# Designing a minibinder against a MerR family regulator

This site asks a binder to cover greasy helical surfaces and a tyrosine-bearing loop while satisfying the charged side chains and backbone groups among them. The target is a MerR family transcriptional regulator from Bacillales, possibly just one domain, and the binder has 71 residues. All structures and binding effects here are predictions and may be mistaken.

Target sequence: MESYTPKQIANILNVSTTTLRRYEEQDLIPVVPRTKSNHRYYKSMHFQAFTAIRALLKGYDIPMVYEVMRMIKHGRFEEALWLVNEQQFHIQVEKQRVEEILGMIQNTDFTKYKNVKLNEWMSIGEAAKISGVNTSAIRHWEYEGLVHSERNKENGYRMFSIPELRKILVISSLRKTVYYIENMKKLLNDLDTQNYGNIKRSFQLALENLNNQLLLQLKGIAELMKYIHFFTGAVP

Starting binder: MLEKLLETAKKYNAKNPRLLREKGKLHVAYQFPPSTLVLYYEVKSVEEAISIVESIGEKIRKRGGKHIVFF

Predicted structure:
């Protein structure tokens, strides 16, 4: 059976017919044919388009899914695939970042993890070199209350203890990503109070969330590739 | 109880809320997108879990919803 009513598809996908109309209005699916009585009916390609939308939305944000579906409708298949691949790059980077931090926390002597000789106190320049960030970033973090320094009595320069260097290393591992200050303060407070069990559990849960998100994304990609097949028959 | 936690999480756009009993103690875990960091707190009750989600969610809302902390 190659034709569907809106009600049939809505029941199969467990959505409302209003939702299906919204997808049409948002330019997400192929042009919908009508009967002589002016009623919508869907073909197998429309069913697969709806299936792909529903599956992708389980693992990706609405704007990304809508853009991908519009690209495919308008024949921009390679652009759509590269947009999906960009998202896979982001989730991979985030997984590696979480794993790096978890490894750092599990090493009670984090200097062996980084192959750095222990110093009791470090200048801002030394902390920046070890952590791979510039001194202005460390000053900003101090301004926000994320790390703390003491002043050298002789020259007035900032000096950072080993515990504060650990905070700088954790923050540097999370750089170039979007975080709320409140999330970071929670993590750093757990470091200050040596609540390493809470920190470890937090990152384990983050890995569980990423694993589930990846699974849902890959299931969505599978449905998307089935949909693309209606247009190409074979992708070069 | 759990339903109210889920409603509060939805109100503040907090994702993956969970109540976990670990080592005999109750914990709440959740995250605020786009951050993948999981906030993990020991709590005495479900009411405290809800209060924590509300408190942190309100602080984020007051800051305009997001801040880029690092580059």
């Amino acid at each position: 059976m190659e034709s569907y009513t809106p009600k049939q598809i809505a029941n199969i996908l467990n959505v409302s017919t209003t939702t299906l109309r919204r997808y049409e209005e948002q330019d997400l699916i192929p042009v919908v044919p009508r009967t002589k009585s002016n009623h919508r009916y869907y073909k197998s390609m429309h069913f697969q388009a709806f299936t792909a939308i529903r599956a992708l939305l389980k693992g990706y944000d609405i704007p990304m899914v809508y853009e991908v579906m519009r690209m495919i409708k308008h024949g921009r298949f390679e652009e759509a695939l590269w947009l999906v691949n960009e998202q896979q790059f982001h989730i991979q980077v985030e997984k590696q970042r979480v794993e790096e931090i978890l490894g750092m926390i599990q090493n009670t002597d984090f200097t062996k993890y980084k192959n750095v000789k222990l110093n009791e106190w470090m200048s801002i320049g030394e902390a920046a070199k070890i952590s791979g960030v510039n001194t202005s970033a460390i000053r900003h973090w101090e301004y926000e209350g994320l790390v703390h320094s003491e002043r050298n009595k002789e020259n007035g320069y900032r000096m950072f203890s080993i515990p504060e260097l650990r905070k700088i290393l954790v923050i540097s591992s999370l750089r170039k990503t979007v975080y709320y200050i409140e999330n970071m303060k929670k993590l750093l407070n757990d470091l200050d109070t040596q609540n390493y069990g809470n920190i470890k559990r937090s990152f384990q849960l983050a890995l569980e969330n990423l694993n589930n998100q990846l699974l849902l994304q890959l299931k969505g990609i599978a449905e998307l590739m089935k949909y693309i097949h209606f247009f190409t028959g074979a992708v070069p | 109880m759990l339903e109210k936690l889920l409603e509060t999480a939805k109100k503040y756009n907090a994702k993956n809320p969970r109540l976990l009993r670990e080592k005999g103690k109750l914990h709440v875990a959740y995250q605020f997108p786009p951050s993948t960091l999981v906030l993990y707190y020991e709590v005495k009750s479900v009411e405290e879990a809800i209060s924590i989600v509300e408190s942190i969610g309100e602080k984020i809302r007051k800051r305009g919803g997001k801040h880029i902390v690092f580059f």

At the start, the binder's central loop, Gln31 to Val38, reaches from target Tyr180 to the helix carrying target Leu205. Binder Arg18 and Glu22 form salt bridges with target Glu208 and Arg201, respectively. Each round edits the template, meaning the best design so far.

## Round 1: L20R + A29V

With L20R + A29V, the design is predicted to bind much more weakly. Binder Leu20 rests on target Leu205, which binder Ala29 only grazes. The variant has no reliable modelled placement, so the cause is uncertain, but a charge may suit that greasy surface poorly. Both edits are dropped.

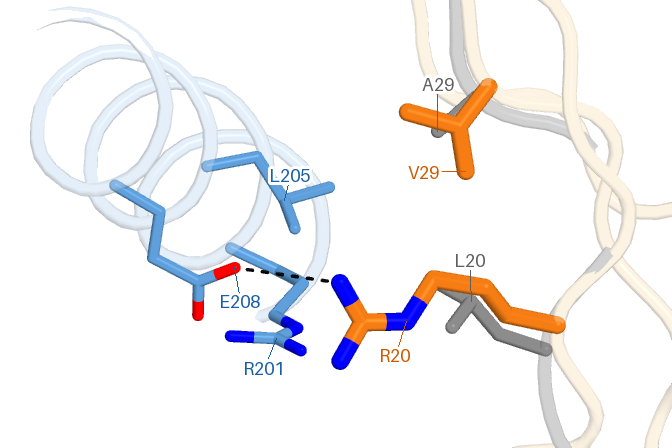
L20R + A29V, with old side chains gray, new ones orange, and target Arg201, Leu205 and Glu208 blue. Throughout, dashed lines are the polar contacts of just the one model drawn; the description keeps to bonds found in a majority of the models.

## Round 2: R18F + L39Y

R18F + L39Y reduces predicted binding, and the template stays. Binder Arg18 pairs with target Glu208 and hydrogen-bonds to target Asn209, and phenylalanine can do neither. Tyrosine might also fit poorly where binder Leu39 meets target Asn183 and Lys186. No dependable complex emerges to check either idea.

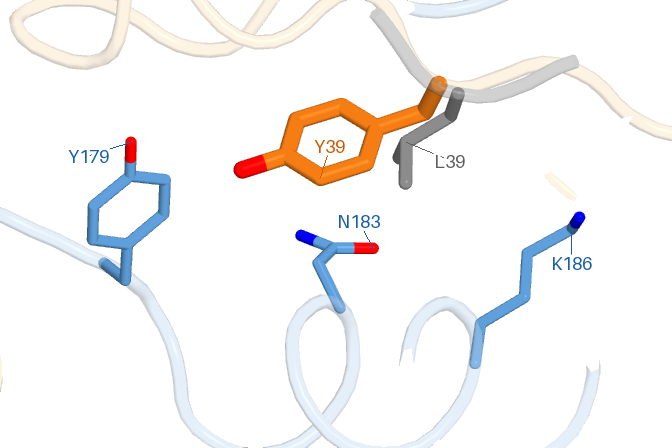
L39Y beside target Tyr179, Asn183 and Lys186.

## Round 3: I60L + H67M

Predicted binding is essentially unchanged by I60L + H67M. Binder Leu60 covers target Tyr180 as isoleucine does. Binder Met67 settles against target Val178 and Tyr180, which histidine only brushes, while binder Lys59 loses contact with target Glu182. These changes may cancel, and neither edit is kept.

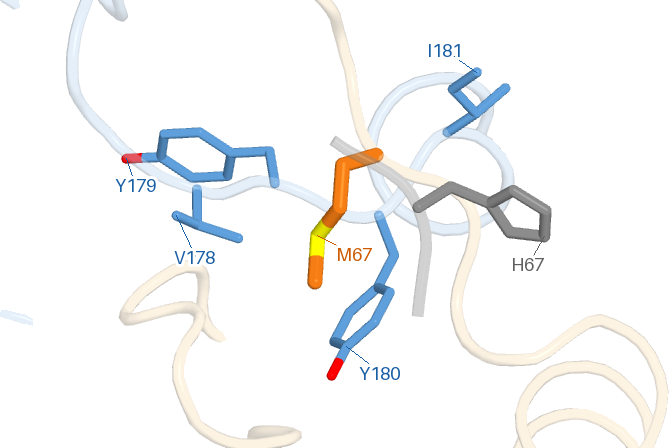
H67M with target Val178 through Ile181.

## Round 4: I68K + V69Y

The I68K + V69Y variant is predicted to bind more tightly and becomes the template. Binder position 68 shifts from target Val178 to Tyr180. Binder Val69 hardly reaches the target, whereas Tyr69 lies against target Tyr179. Binder Ser35 also gains a hydrogen bond to the backbone of target Val178. Better coverage of the target's loop plausibly helps, though neither edit can be credited alone.

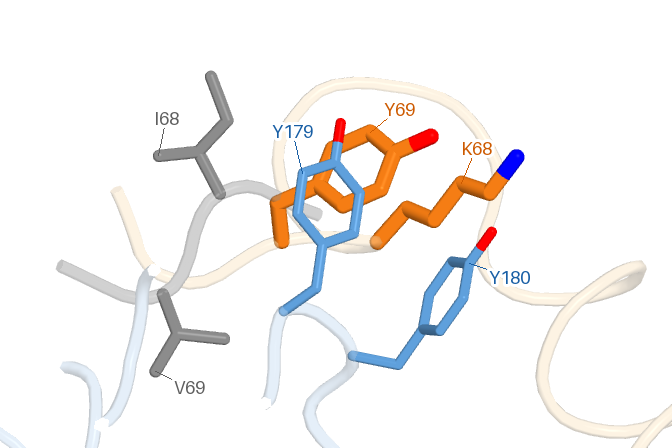
I68K + V69Y near target Tyr179 and Tyr180, with the old binder overlaid on the new pose.

## Round 5: Y69L + F70Y

Y69L + F70Y improves predicted binding, and both edits carry forward. Binder Leu69 takes over much of the surface that Phe70 covers in the old template, nestling among target Arg175, Val178 through Ile181, and Met184. Its backbone also hydrogen-bonds to that of target Tyr179.

Binder Tyr70 lies against target Ala137 and His140, hydrogen-bonds to target Ser136, and retains its backbone bond to target Arg175. The tail seems to divide the work better, with leucine in the hydrophobic hollow and tyrosine on its more polar rim.

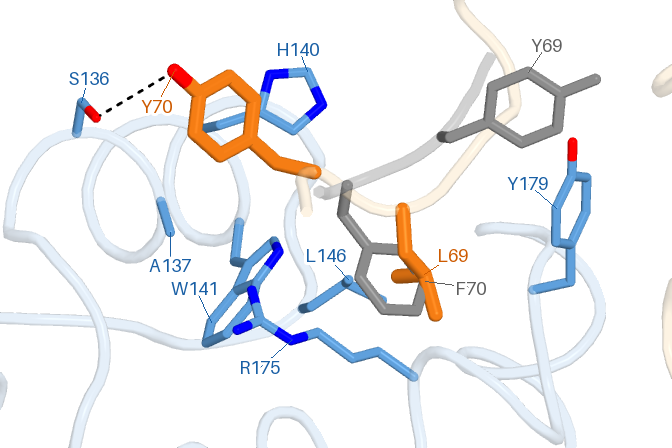
Y69L + F70Y with target Ser136, Ala137, His140, Arg175 and Tyr179.

## Round 6: S35K + V38W

Predicted binding falls sharply with S35K + V38W, so the pair is discarded. Binder Ser35 hydrogen-bonds to target Asn183 and the backbone of target Thr177 and Val178, while binder Val38 sits against target Leu205 and Ala206. Both replacements are much larger and may not fit, although the variant cannot be placed with confidence.

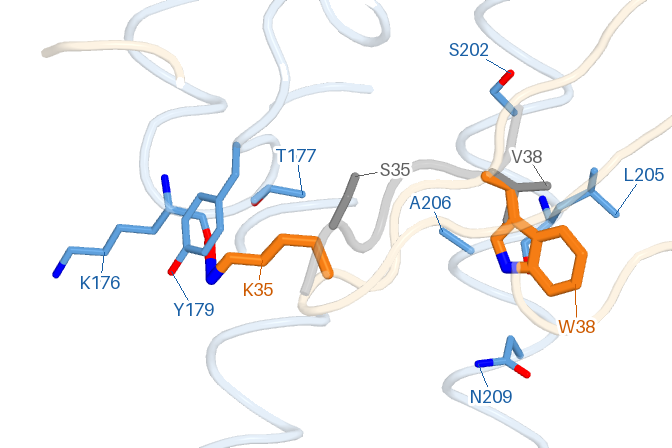
S35K + V38W amid target Thr177, Tyr179, Leu205 and Ala206.

## Round 7: E22F + I56E

E22F + I56E is predicted to bind far more weakly and is set aside. Phenylalanine cannot replace binder Glu22's salt bridge to target Arg201, and glutamate at binder position 56 would put like charges together where isoleucine touches target Glu182. Either could hurt, but the variant's bound arrangement is unresolved.

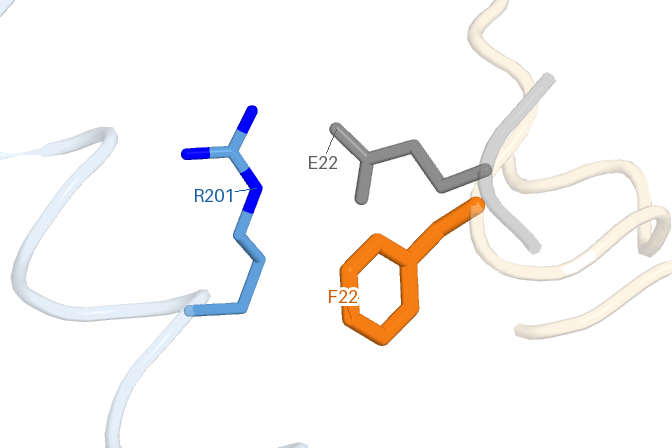
E22F near target Arg201, with the variant overlaid on the earlier pose.

## Round 8: Y30F + V38A

With Y30F + V38A, predicted binding is improved, giving a new template. Binder Ala38 gives up target Ala206 but keeps valine's contact with target Leu205 and its backbone hydrogen bond to target Ser202. Neighbouring binder Leu37 gains contacts with target Leu187 and Ser202, perhaps because alanine lets the loop settle. Binder position 30 has no lasting target contact before or after, though it could contribute through the fold.

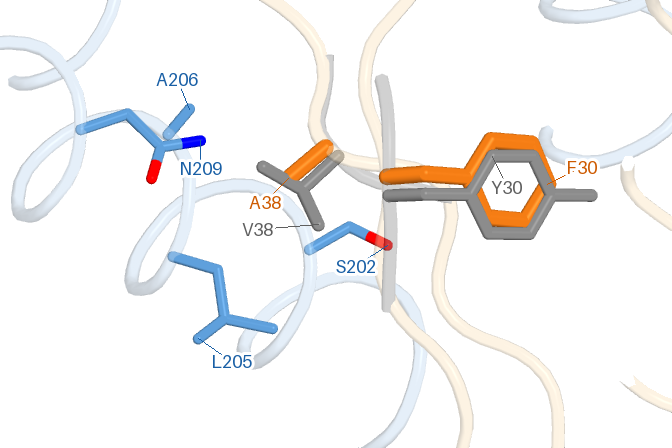
Y30F + V38A with target Ser202, Leu205, Ala206 and Asn209.

## Round 9: A38V + L69K

The A38V + L69K design is predicted to bind more weakly and is not retained. Binder Val38 recovers target Ala206, but binder Lys69 holds none of leucine's contacts, and binder Leu37 loses its backbone bond to target Thr177. The cost of burying a charge in the hollow is a likely cause, though restoring valine may matter too.

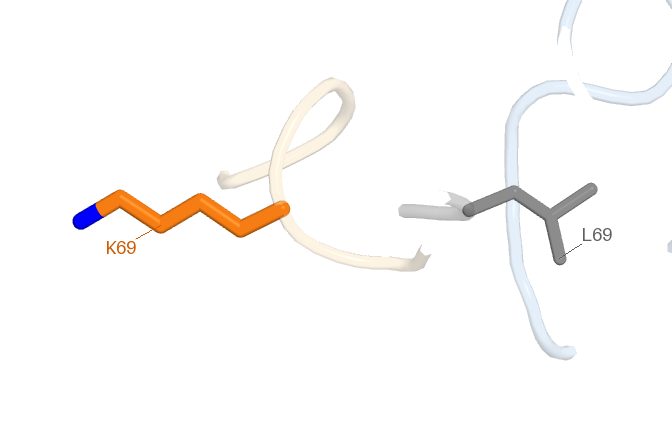
L69K, with the old binder overlaid on the new pose and no target residue near enough to draw.

## Round 10: Y41H + K66D

Predicted binding is reduced by Y41H + K66D, leaving the template in place. Binder His41 touches target Lys186 as tyrosine does. Binder Lys66 skims target His140, Glu144 and Ile181, while Asp66 makes no persistent contact, possibly repelled by that glutamate. Binder Leu37 also loses its backbone bond to target Thr177 and some packing, which the local contacts do not explain.

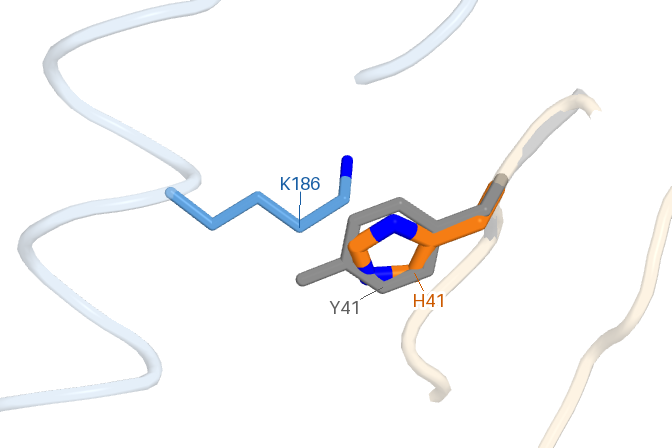
Y41H beside target Lys186.

## Round 11: P33E + R63Q

P33E + R63Q greatly reduces predicted binding and is rejected. Binder Gln63 loses the salt bridge that Arg63 makes with target Glu144. Binder Glu33 keeps proline's backbone hydrogen bond to target Tyr180, yet binder Ser35 lets go of the target backbone. Proline's rigidity may hold the loop in shape, but its effect cannot be separated from the lost charge pair.

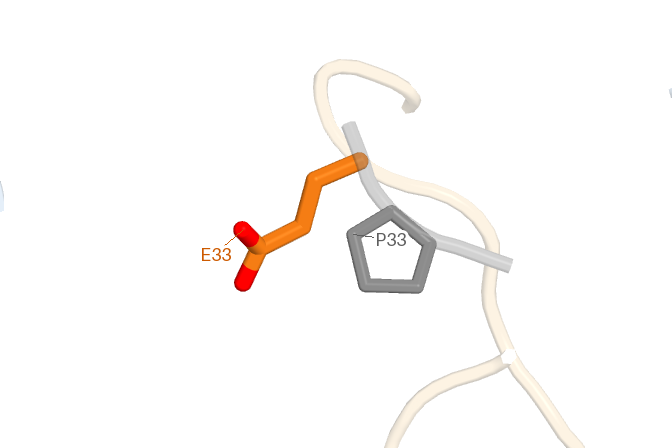
P33E, with no target residue near enough to draw.

## Round 12: F32I + F71M

F32I + F71M leaves predicted binding about the same, so the template stands. Binder Ile32 preserves phenylalanine's contact with target Tyr180. Binder Met71 only grazes target His140, whereas Phe71 lies against target Arg175, Lys176 and Tyr179. Neither ring appears essential, despite the contacts lost.

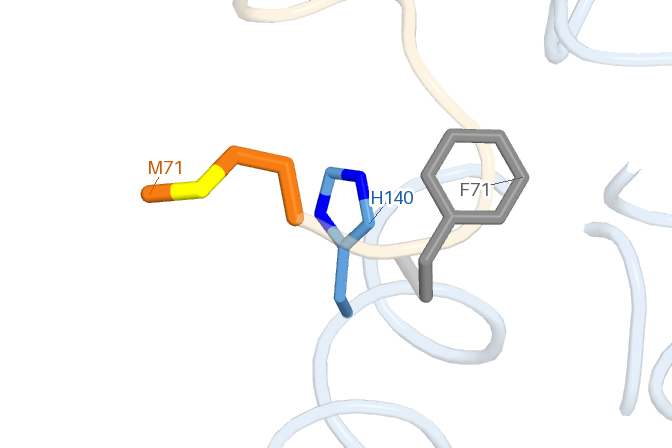
F71M near target His140, with the old binder overlaid on the new pose.

## Round 13: K66V + Y70V

Much weaker binding is predicted for K66V + Y70V, and neither edit is kept. Binder Val66 picks up target Val178 and Tyr180. However, binder Val70 loses tyrosine's snug fit against target Ala137 and His140 and its backbone bond to target Arg175, and binder Ser35 releases the target backbone. Valine is probably too short for the rim.

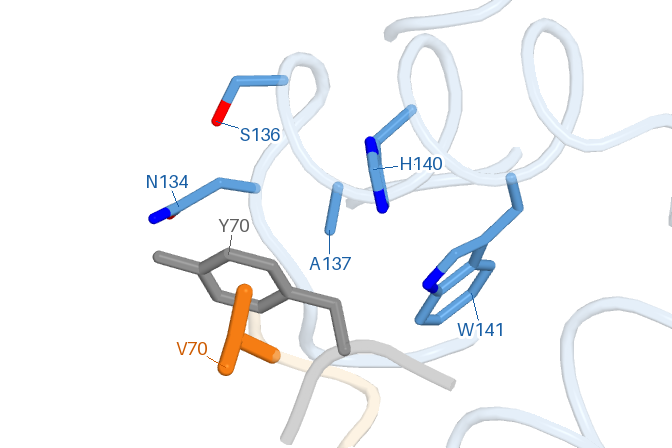
Y70V with target Ser136, Ala137, His140 and Trp141.

## Round 14: E22D + S35F

After E22D + S35F, predicted binding is greatly reduced, and the template remains. Binder Asp22 keeps the charge but loses the salt bridge to target Arg201, presumably for lack of reach. Binder Phe35 leans on target Tyr179 and Asn183 without serine's hydrogen bonds, and binder Pro33 and Thr36 lose backbone bonds to the target too. New packing against target Val98 apparently does not compensate.

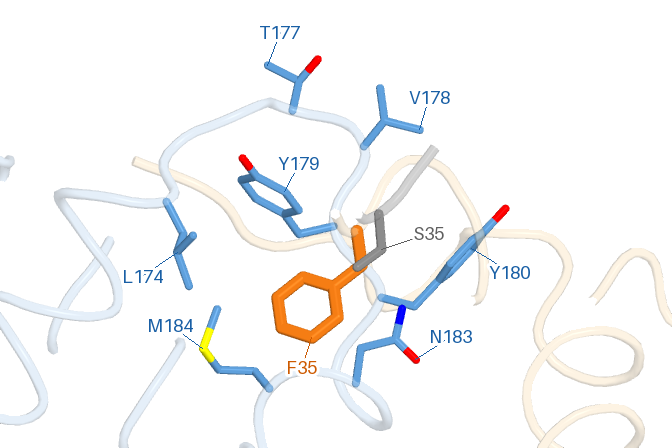
S35F among target Thr177, Val178, Tyr179, Tyr180 and Asn183.

## Round 15: P34Y + L37R

The P34Y + L37R variant is predicted to bind much more weakly and is dropped. Binder Pro34 rests on target Tyr179 and Tyr180, while binder Leu37 is tucked among target Val178, Asn183, Leu187, Ser202 and Phe203. Arginine would bring charge into that largely nonpolar pocket, and losing proline could loosen the loop. Without a trustworthy modelled complex, both explanations are tentative.

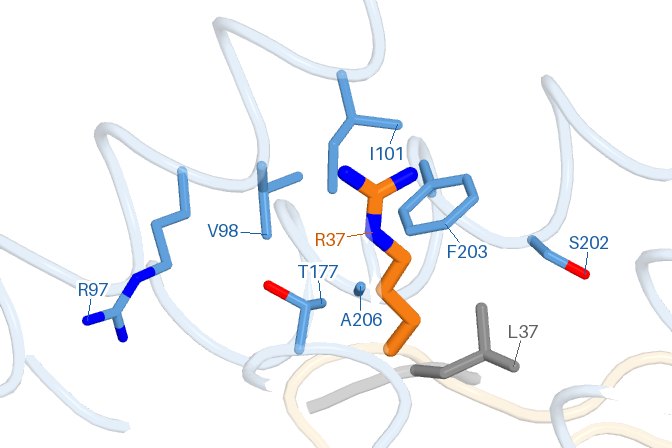
L37R near target Val98, Thr177, Ser202 and Phe203, with the variant overlaid on the earlier pose.

## The resulting design

The best design is the template from round 8, which differs from the start by Y30F + V38A + I68K + V69L + F70Y. It is predicted to bind far more tightly than the starting binder, with a confidently modelled interface.

Final binder: MLEKLLETAKKYNAKNPRLLREKGKLHVAFQFPPSTLALYYEVKSVEEAISIVESIGEKIRKRGGKHKLYF

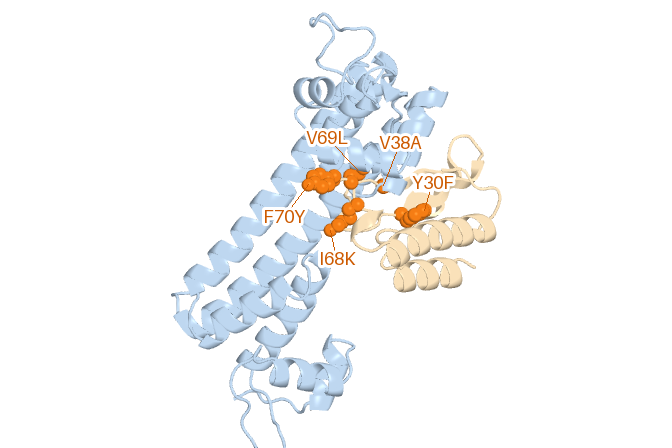
The final complex, with the target pale blue, the binder pale orange, and side chains that differ from the start as orange spheres.

## What this target wants

Since the edits come in pairs, single-position preferences are inferences. The predictions favor leucine anchors at binder positions 37 and 69, facing target Phe203 and Met184, respectively. Around them they favor a small hydrogen-bonding serine at binder position 35, alanine at 38, prolines at 33 and 34, and tyrosine at 70. They also favor keeping binder Leu20 on target Leu205, and binder Arg18, Glu22 and Arg63 opposite target Glu208, Arg201 and Glu144.

Binder positions 32, 60, 67 and 71 appear to tolerate the hydrophobic replacements tried. The predictions argue against charging the anchors, adding bulk to the central loop, shortening its salt-bridging side chains or the aromatic at 70, and placing acids near target Glu144 or Glu182.